Q: The target is a gamma-glutamylcyclotransferase from Bacteroidota: MTETTDLLFVYGTLLGQSNSAMASFLKENSQIVENGFFPGELYDLGDYPGAVFIAHAPTKVYGTILKLTDWENTLAKLDEYEETGPGFVQPNEYLRKIIQVENLSGRFLNCWVYEYNYSTKNKTLIASGKYLKKGNEFA

The starting binder is a nanobody: EVQLQASGGGLVQAGGSLRLSCAASRSIAGMSINGWYRQAPGKQRELVASIFRLGSTDYPDSVKGRFAISRDNAENTVYLQMNSLKPEDTAVYYCNTEERHSEDFWGQGTQVTVSS

Predicted complex (target, then binder):
Amino acid sequence: MTETTDLLFVYGTLLGQSNSAMASFLKENSQIVENGFFPGELYDLGDYPGAVFIAHAPTKVYGTILKLTDWENTLAKLDEYEETGPGFVQPNEYLRKIIQVENLSGRFLNCWVYEYNYSTKNKTLIASGKYLKKGNEFA
Amino acid sequence: EVQLQASGGGLVQAGGSLRLSCAASRSIAGMSINGWYRQAPGKQRELVASIFRLGSTDYPDSVKGRFAISRDNAENTVYLQMNSLKPEDTAVYYCNTEERHSEDFWGQGTQVTVSS
Repeated sequence: MTETTDLLFVYGTLLGQSNSAMASFLKENSQIVENGFFPGELYDLGDYPGAVFIAHAPTKVYGTILKLTDWENTLAKLDEYEETGPGFVQPNEYLRKIIQVENLSGRFLNCWVYEYNYSTKNKTLIASGKYLKKGNEFA
Repeated sequence: EVQLQASGGGLVQAGGSLRLSCAASRSIAGMSINGWYRQAPGKQRELVASIFRLGSTDYPDSVKGRFAISRDNAENTVYLQMNSLKPEDTAVYYCNTEERHSEDFWGQGTQVTVSS
């Protein structure tokens, strides 16, 4: 059974405040819909984050829901960027999955998410569930 | 660290063509994405072409069908072929390269001026 959606939930470096080519590509190929979250854990991987969905977790992963333009083509390029799929080194660091994301009004939306697929042993949990590193001001 | 050198800009009549080059100081074969951007006076910098690691490309509607990005991994060079140029294409053009989830590297700009 193939589930699909044109919604992408982003929780990390793909957010559209970067001047990077990937962030610019997403800005050109999506619209911000709203903010949301899913139950799970967010980890600091050093230069970028990784999130894991955990049903009924006491913690949440927060991010932004994007509606993709030409969503199949856009996801294919995102998979290239994330090195996700059978053509890349196995196991992939991220797997693209549909996860139920809750918006701030309590509505549930099915979104594509790049879920972290490596061990989280020895990784620092970001207890807030919000990734604020690199170009974000802690001071 | 990758140093990028953009070249090939100049003055061209509307309807004409230019080819920009972006030479890298070392291999770009493993980079996740290479891009060309432009910035006209008083406007924000915009992405006008991108090429991903496996060769897929993307263009905004304003240049689609007129611009073509390509990459020569053996020469560590990214190209932008610009055809059917319009005065609206007048801008400083920049190239960049990006590793996945890491910092990107930028070249100095090259001026493209399209006269009517």

Where do they meet?

A: Numbering each chain sequentially, without an antibody scheme, the site centres on the target's helical stretches around Ala21 to Asn29 and Lys77 to Glu82, plus nearby loops. The binder's CDR1 rests on target Ala21, Met22 and Tyr81, CDR2 covers Phe25, Lys77 and Glu80, and CDR3 reaches an acidic patch around Glu82. All structures and outcomes here are computed predictions, not laboratory measurements.

Q: What does the substitution D58Y do?

A: Binder Asp58, in CDR2, lies against the target's Phe25 and forms a salt bridge with its Lys77. The candidate ranks higher and becomes the best design so far. Tyrosine gives up the salt bridge but spreads over target Phe25, Glu28 and Asn29. A broad ring probably suits this helix face better than a negative charge near Glu28.

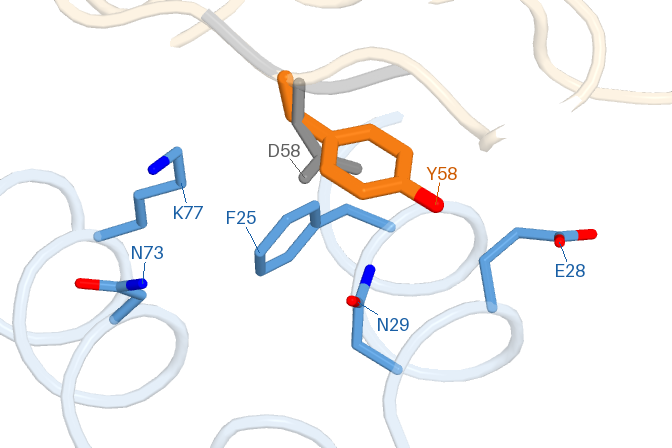
D58Y, with the old side chain gray, the new one orange, and target Phe25, Glu28, Asn29, Asn73 and Lys77 blue. Dashes in these pictures mark polar contacts in a single prediction; the text counts only contacts that most of the models share.

Q: What about adding S32A and R53S?

A: Ser32 in CDR1 touches target Tyr81, and Arg53 in CDR2 pairs with target Glu83. Predicted affinity is higher, so both substitutions carry forward. Ala32 stays on Tyr81, joined by binder Ile33, while Ser53 grazes target Glu80 and Phe88. Binder Arg100 takes over the pairing with Glu83, which may make Arg53 dispensable. Neither substitution can be credited alone.

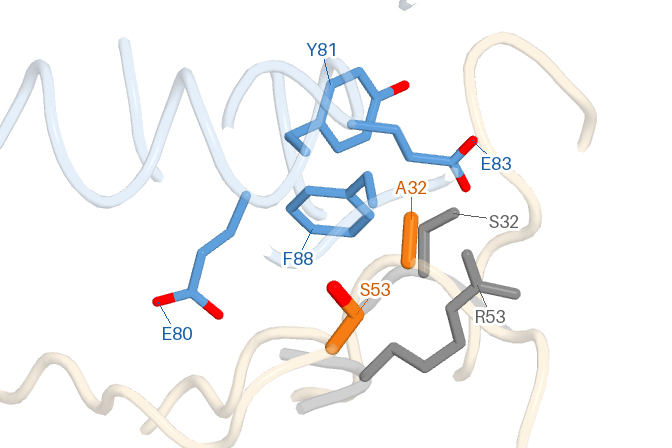
S32A and R53S beside target Glu80, Tyr81, Glu83 and Phe88.

Q: And Y58F with E98D?

A: Binder Tyr58 touches target Phe25, Glu28, Asn29 and Lys77. Glu98, in CDR3, hydrogen-bonds to target Tyr81 and the backbone of Ala21 and Met22. This candidate ranks far lower and is dropped. Phe58 keeps the ring's contacts, but Asp98 holds only the bond to Ala21, and binder Arg100 loses its bridge to target Glu83. Weaker polar anchoring may be responsible, though the substitutions are not separated here.

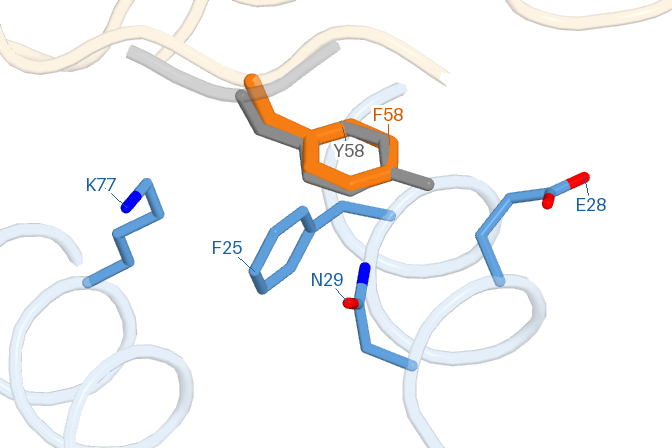
Y58F against target Phe25, Glu28, Asn29 and Lys77.

Q: How do G55D and E98H fare?

A: Gly55 in CDR2 skims target Glu80, and binder Glu98 bonds to target Ala21, Met22 and Tyr81. The rank is about unchanged, so neither is kept. Asp55 remains marginal. His98 lacks the backbone bonds but rests on Ala21 and Tyr81 and still hydrogen-bonds to Tyr81, which may compensate.

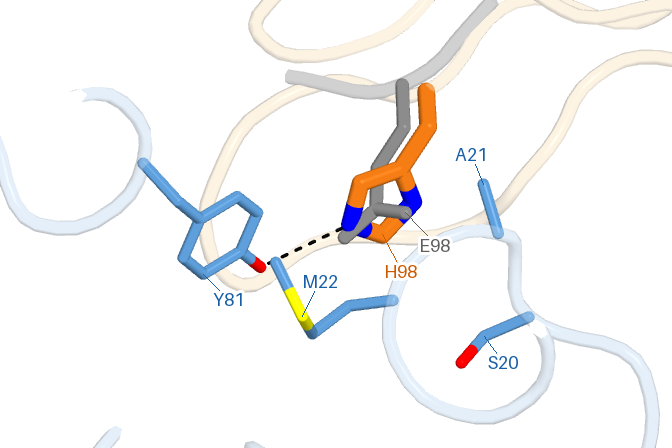
E98H among target Ser20, Ala21, Met22 and Tyr81.

Q: What happens with S53P and R100T?

A: Binder Ser53 lightly touches target Glu80 and Phe88. Arg100, in CDR3, lies on target Tyr81 and forms salt bridges with Glu82, Glu83 and Glu93. The candidate is expected to be a far weaker binder and is set aside. Pro53 settles onto Glu80 and Phe88, while Thr100 engages just Tyr81. Losing the positive charge at the acidic patch is the likeliest cause, although proline could also strain CDR2.

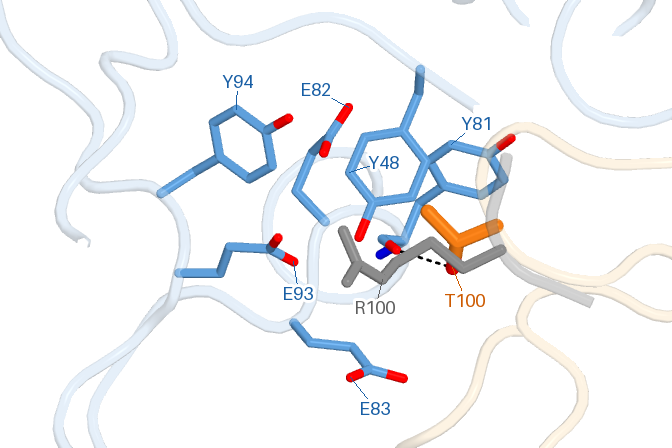
R100T with target Tyr48, Tyr81, Glu82, Glu83, Glu93 and Tyr94.

Q: What about Y58F with H101F?

A: Binder Tyr58 covers the target's Phe25 patch. His101, in CDR3, hydrogen-bonds to target Thr13 and Glu82 and sits against Tyr48 and Tyr81. Predicted affinity hardly moves, and the best design so far stands. Phe58 keeps the same neighbours. Phe101 retains a backbone bond to Tyr81 and contacts target Tyr48, Tyr81, Glu82 and Tyr94. Added packing may offset the loss of histidine's side-chain bonds and of binder Arg100's bridge to Glu82.

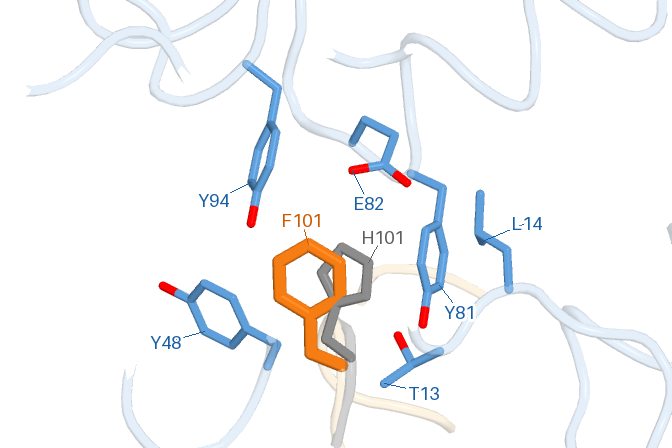
H101F amid target Thr13, Leu14, Tyr48, Tyr81, Glu82 and Tyr94.

Q: And N34S with D104T?

A: Asn34 in CDR1 makes no consistent contact with the target. Asp104 in CDR3 touches target Ser20 and bonds to the backbone of Ala21. The pair ranks higher and joins the best design so far. Ser34 also stays off the target, and Thr104 keeps Ser20 but loses the Ala21 bond. Binder Trp106, in the framework, gains a bond to the backbone of target Asn19. This edge may seat better, but the contacts do not show which substitution matters.

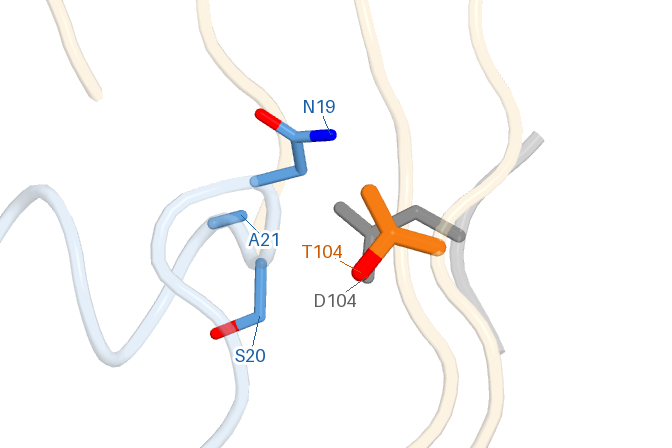
D104T next to target Asn19, Ser20 and Ala21.

Q: What do I33V and E98D do?

A: Ile33 in CDR1 lies against target Ala21, Met22 and Tyr81, the residues to which binder Glu98 bonds. The candidate ranks about level and is not adopted. Val33 preserves the packing. Asp98 loses Tyr81 but now bonds to the backbone of both Ala21 and Met22, and binder Asn96 gains a bond to target Asn19. That fuller anchoring may explain why aspartate is tolerated this time.

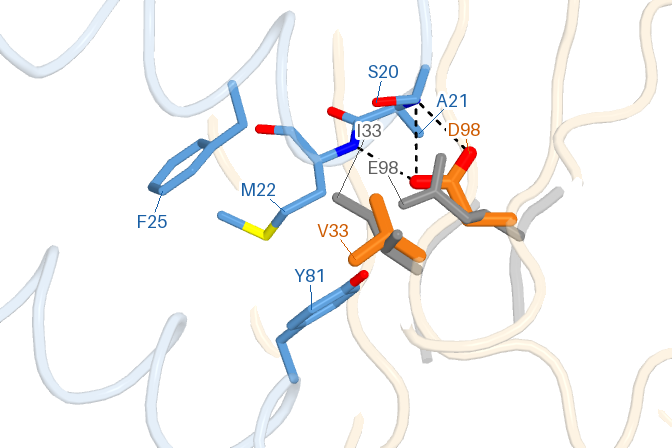
I33V and E98D near target Ser20, Ala21, Met22, Phe25 and Tyr81.

Q: How about S56G with Y58F?

A: Ser56 in CDR2 touches target Lys77 and hydrogen-bonds to Glu80, while binder Tyr58 covers target Phe25, Glu28 and Asn29. Predicted affinity is similar, and neither is retained. Gly56 bonds to Glu80 through its backbone, and Phe58 covers the same patch, suggesting that the ring matters more than its hydroxyl.

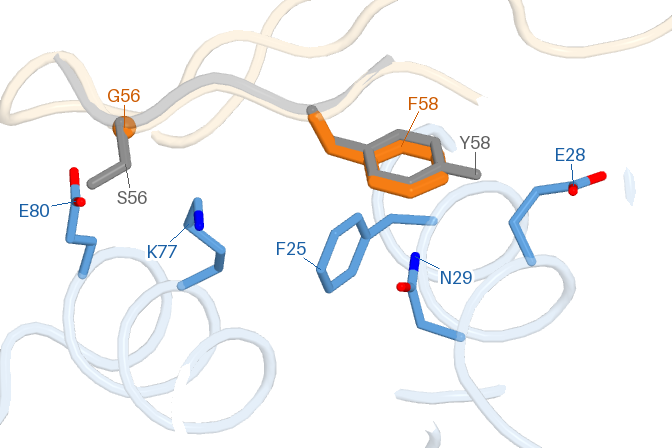
S56G and Y58F with target Phe25, Glu28, Asn29, Lys77 and Glu80.

Q: What does E98L do alone?

A: Binder Glu98 bonds to the target's Tyr81 and its backbone at Ala21 and Met22. With leucine, predicted affinity is far lower, so glutamate stays. Leu98 merely brushes Ala21 and Tyr81. Binder His101 also loses its packing on Tyr81, and binder Trp106 its bond to target Asn19. Backbone amides near the start of a helix often need a hydrogen-bond acceptor, and leucine probably fails because it can bond to neither these nor Tyr81.

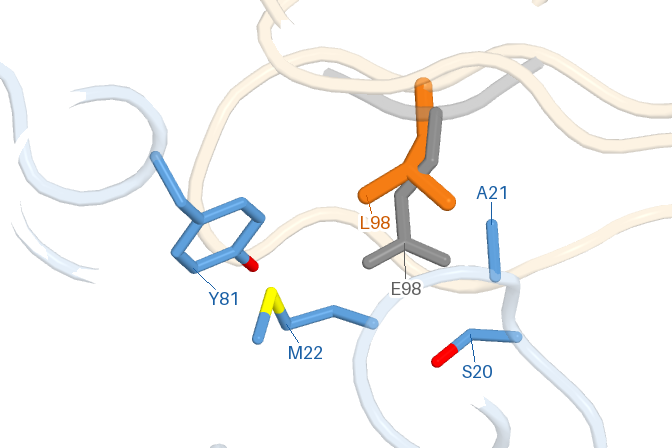
E98L facing target Ser20, Ala21, Met22 and Tyr81.

Q: And E98D alone?

A: It shortens that same link to target Ala21, Met22 and Tyr81. The rank is essentially the same, and glutamate again stays. Asp98 keeps the backbone bonds and touches target Ser20 and Ala21, while binder Asn96 bonds to the backbone of target Asn19. The Tyr81 bond seems expendable when these hold. The earlier drop with Y58F and E98D precedes N34S and D104T, so the surrounding residues may matter.

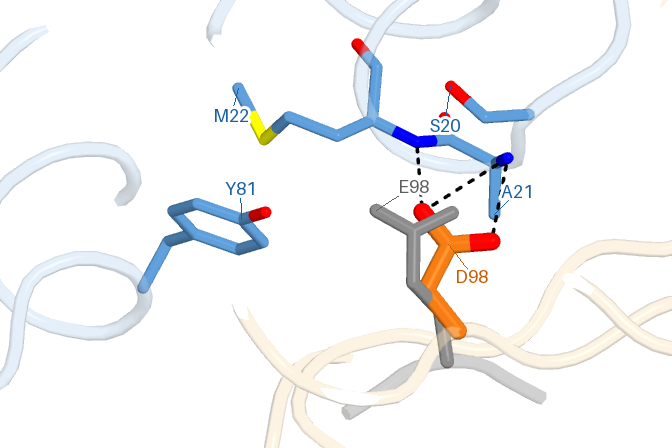
E98D beside target Ser20, Ala21, Met22 and Tyr81.

Q: What about S50G with T57I?

A: Both lie in CDR2, where Ser50 grazes target Phe25 and Thr57 grazes target Lys77. This is expected to be a weaker binder and is discarded. Gly50 has no lasting contact, and Ile57 remains peripheral. Binder Ile33, Ser56 and Tyr58 lose their packing against target Met22, Lys77 and Glu28, respectively. The pair may disturb how neighbouring residues are supported.

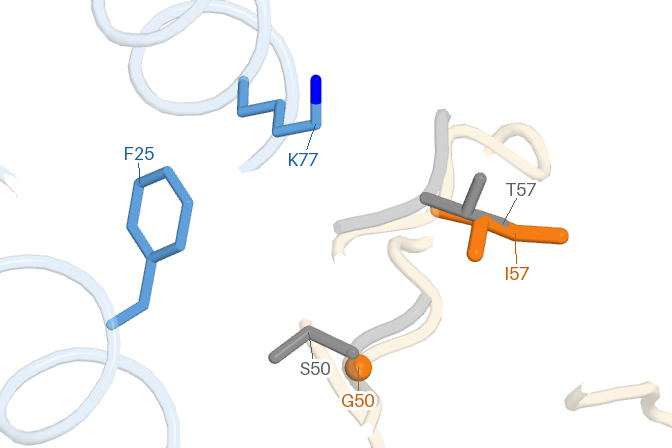
S50G and T57I near target Phe25 and Lys77.

Q: How does I33L fare?

A: Binder Ile33 nestles against target Ala21, Met22 and Tyr81. The candidate ranks about even, so isoleucine remains. Leu33 touches the same residues, suggesting, as valine does, that this spot accepts several aliphatic shapes.

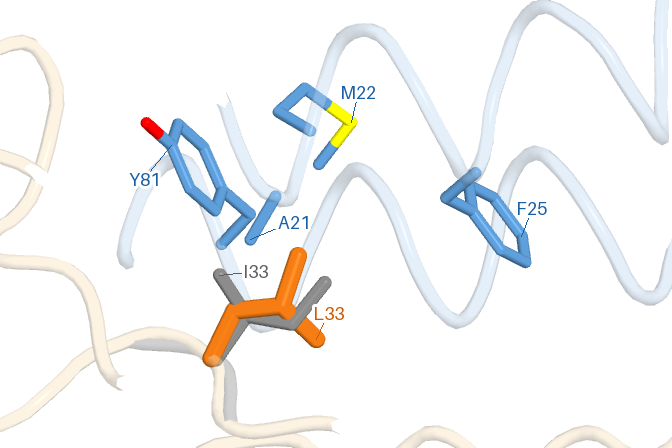
I33L against target Ala21, Met22, Phe25 and Tyr81.

Q: And L54K?

A: Leu54 in CDR2 rests on target Glu80 and Phe88, and its backbone bonds to Glu80. Predicted affinity is little changed, and leucine stays. Lys54 reproduces these contacts without adding a salt bridge, so its hydrocarbon stem probably stands in for leucine.

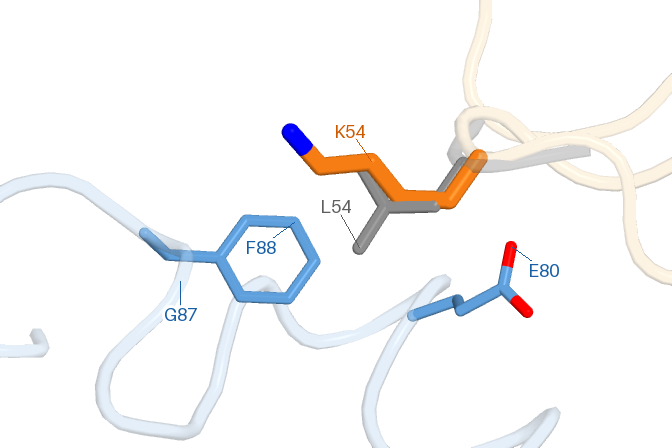
L54K with target Glu80, Gly87 and Phe88.

Q: What happens with A32P and E103Q?

A: Binder Ala32 touches target Tyr81, while Glu103 in CDR3 has no regular partner on the target. The candidate is expected to bind about as well and is not kept. Pro32 still meets Tyr81 and Gln103 remains unengaged. Binder Phe52 loses its contact with Tyr81, apparently at little net cost.

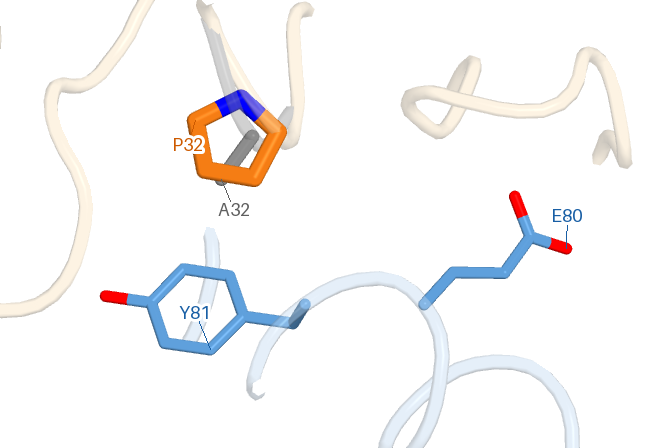
A32P beside target Glu80 and Tyr81.

Q: What about E98D with E99D?

A: Binder Glu98 bonds to target Ala21, Met22 and Tyr81, and its CDR3 neighbour Glu99 just reaches Tyr81. The rank holds about steady, leaving the best design so far in place. Asp98 again keeps the backbone bonds, with binder Asn96 engaging target Asn19 and Ala21. Asp99 loses a contact that probably contributes little.

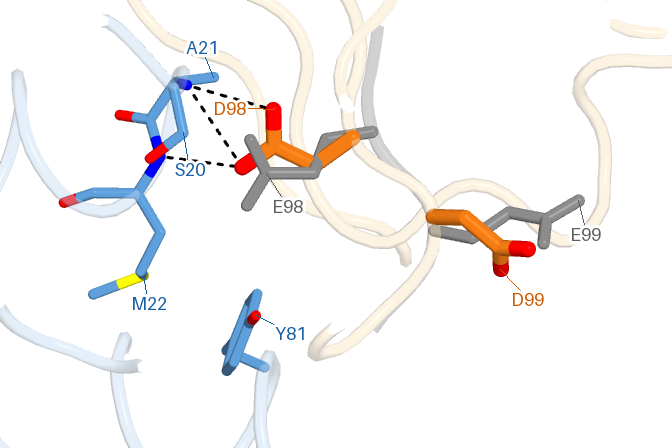
E98D and E99D near target Ser20, Ala21, Met22 and Tyr81.

Q: And T57S?

A: Binder Thr57 only skims target Lys77. Predicted affinity is about the same, and threonine stays. Ser57 makes equally faint contact, so the methyl group seems unimportant.

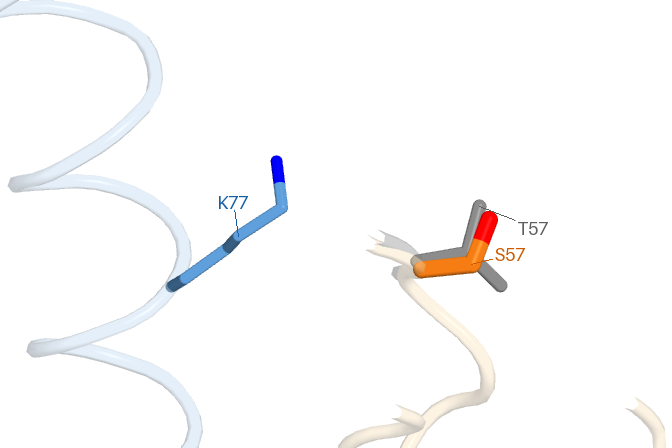
T57S next to target Lys77.

Q: Which design is best overall?

A: The one carrying S32A, N34S, R53S, D58Y and D104T. It ranks far higher than the start, and its interface is predicted with confidence: EVQLQASGGGLVQAGGSLRLSCAASRSIAGMAISGWYRQAPGKQRELVASIFSLGSTYYPDSVKGRFAISRDNAENTVYLQMNSLKPEDTAVYYCNTEERHSETFWGQGTQVTVSS

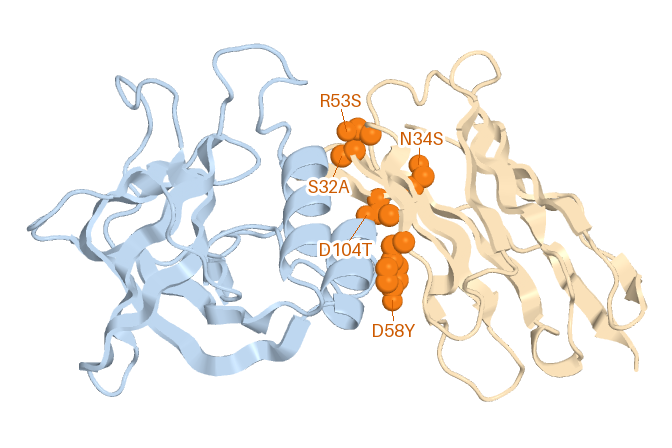
The final complex, with the target pale blue, the binder pale orange and side chains that differ from the start as orange spheres.

Q: What does this target want from a binder?

A: The predictions favor an aromatic ring at binder position 58, over target Phe25, Glu28 and Asn29, and arginine at 100, facing target Glu82, Glu83 and Glu93. At 98 they favor a hydrogen-bonding side chain: glutamate reaches both target Tyr81 and the Ala21 and Met22 backbone, while aspartate or histidine serves in some settings.

Around these, they favor an aliphatic residue at binder position 33 and a ring at 101, with Phe52 lying between the target's helices and residues 54 to 56 bonding to its Glu80. Binder Ala32 with Ser53, and Ser34 with Thr104, are favored as pairs. The predictions argue against leucine at 98 and, on the less direct evidence of paired substitutions, against removing the charge at 100 or combining glycine at 50 with isoleucine at 57.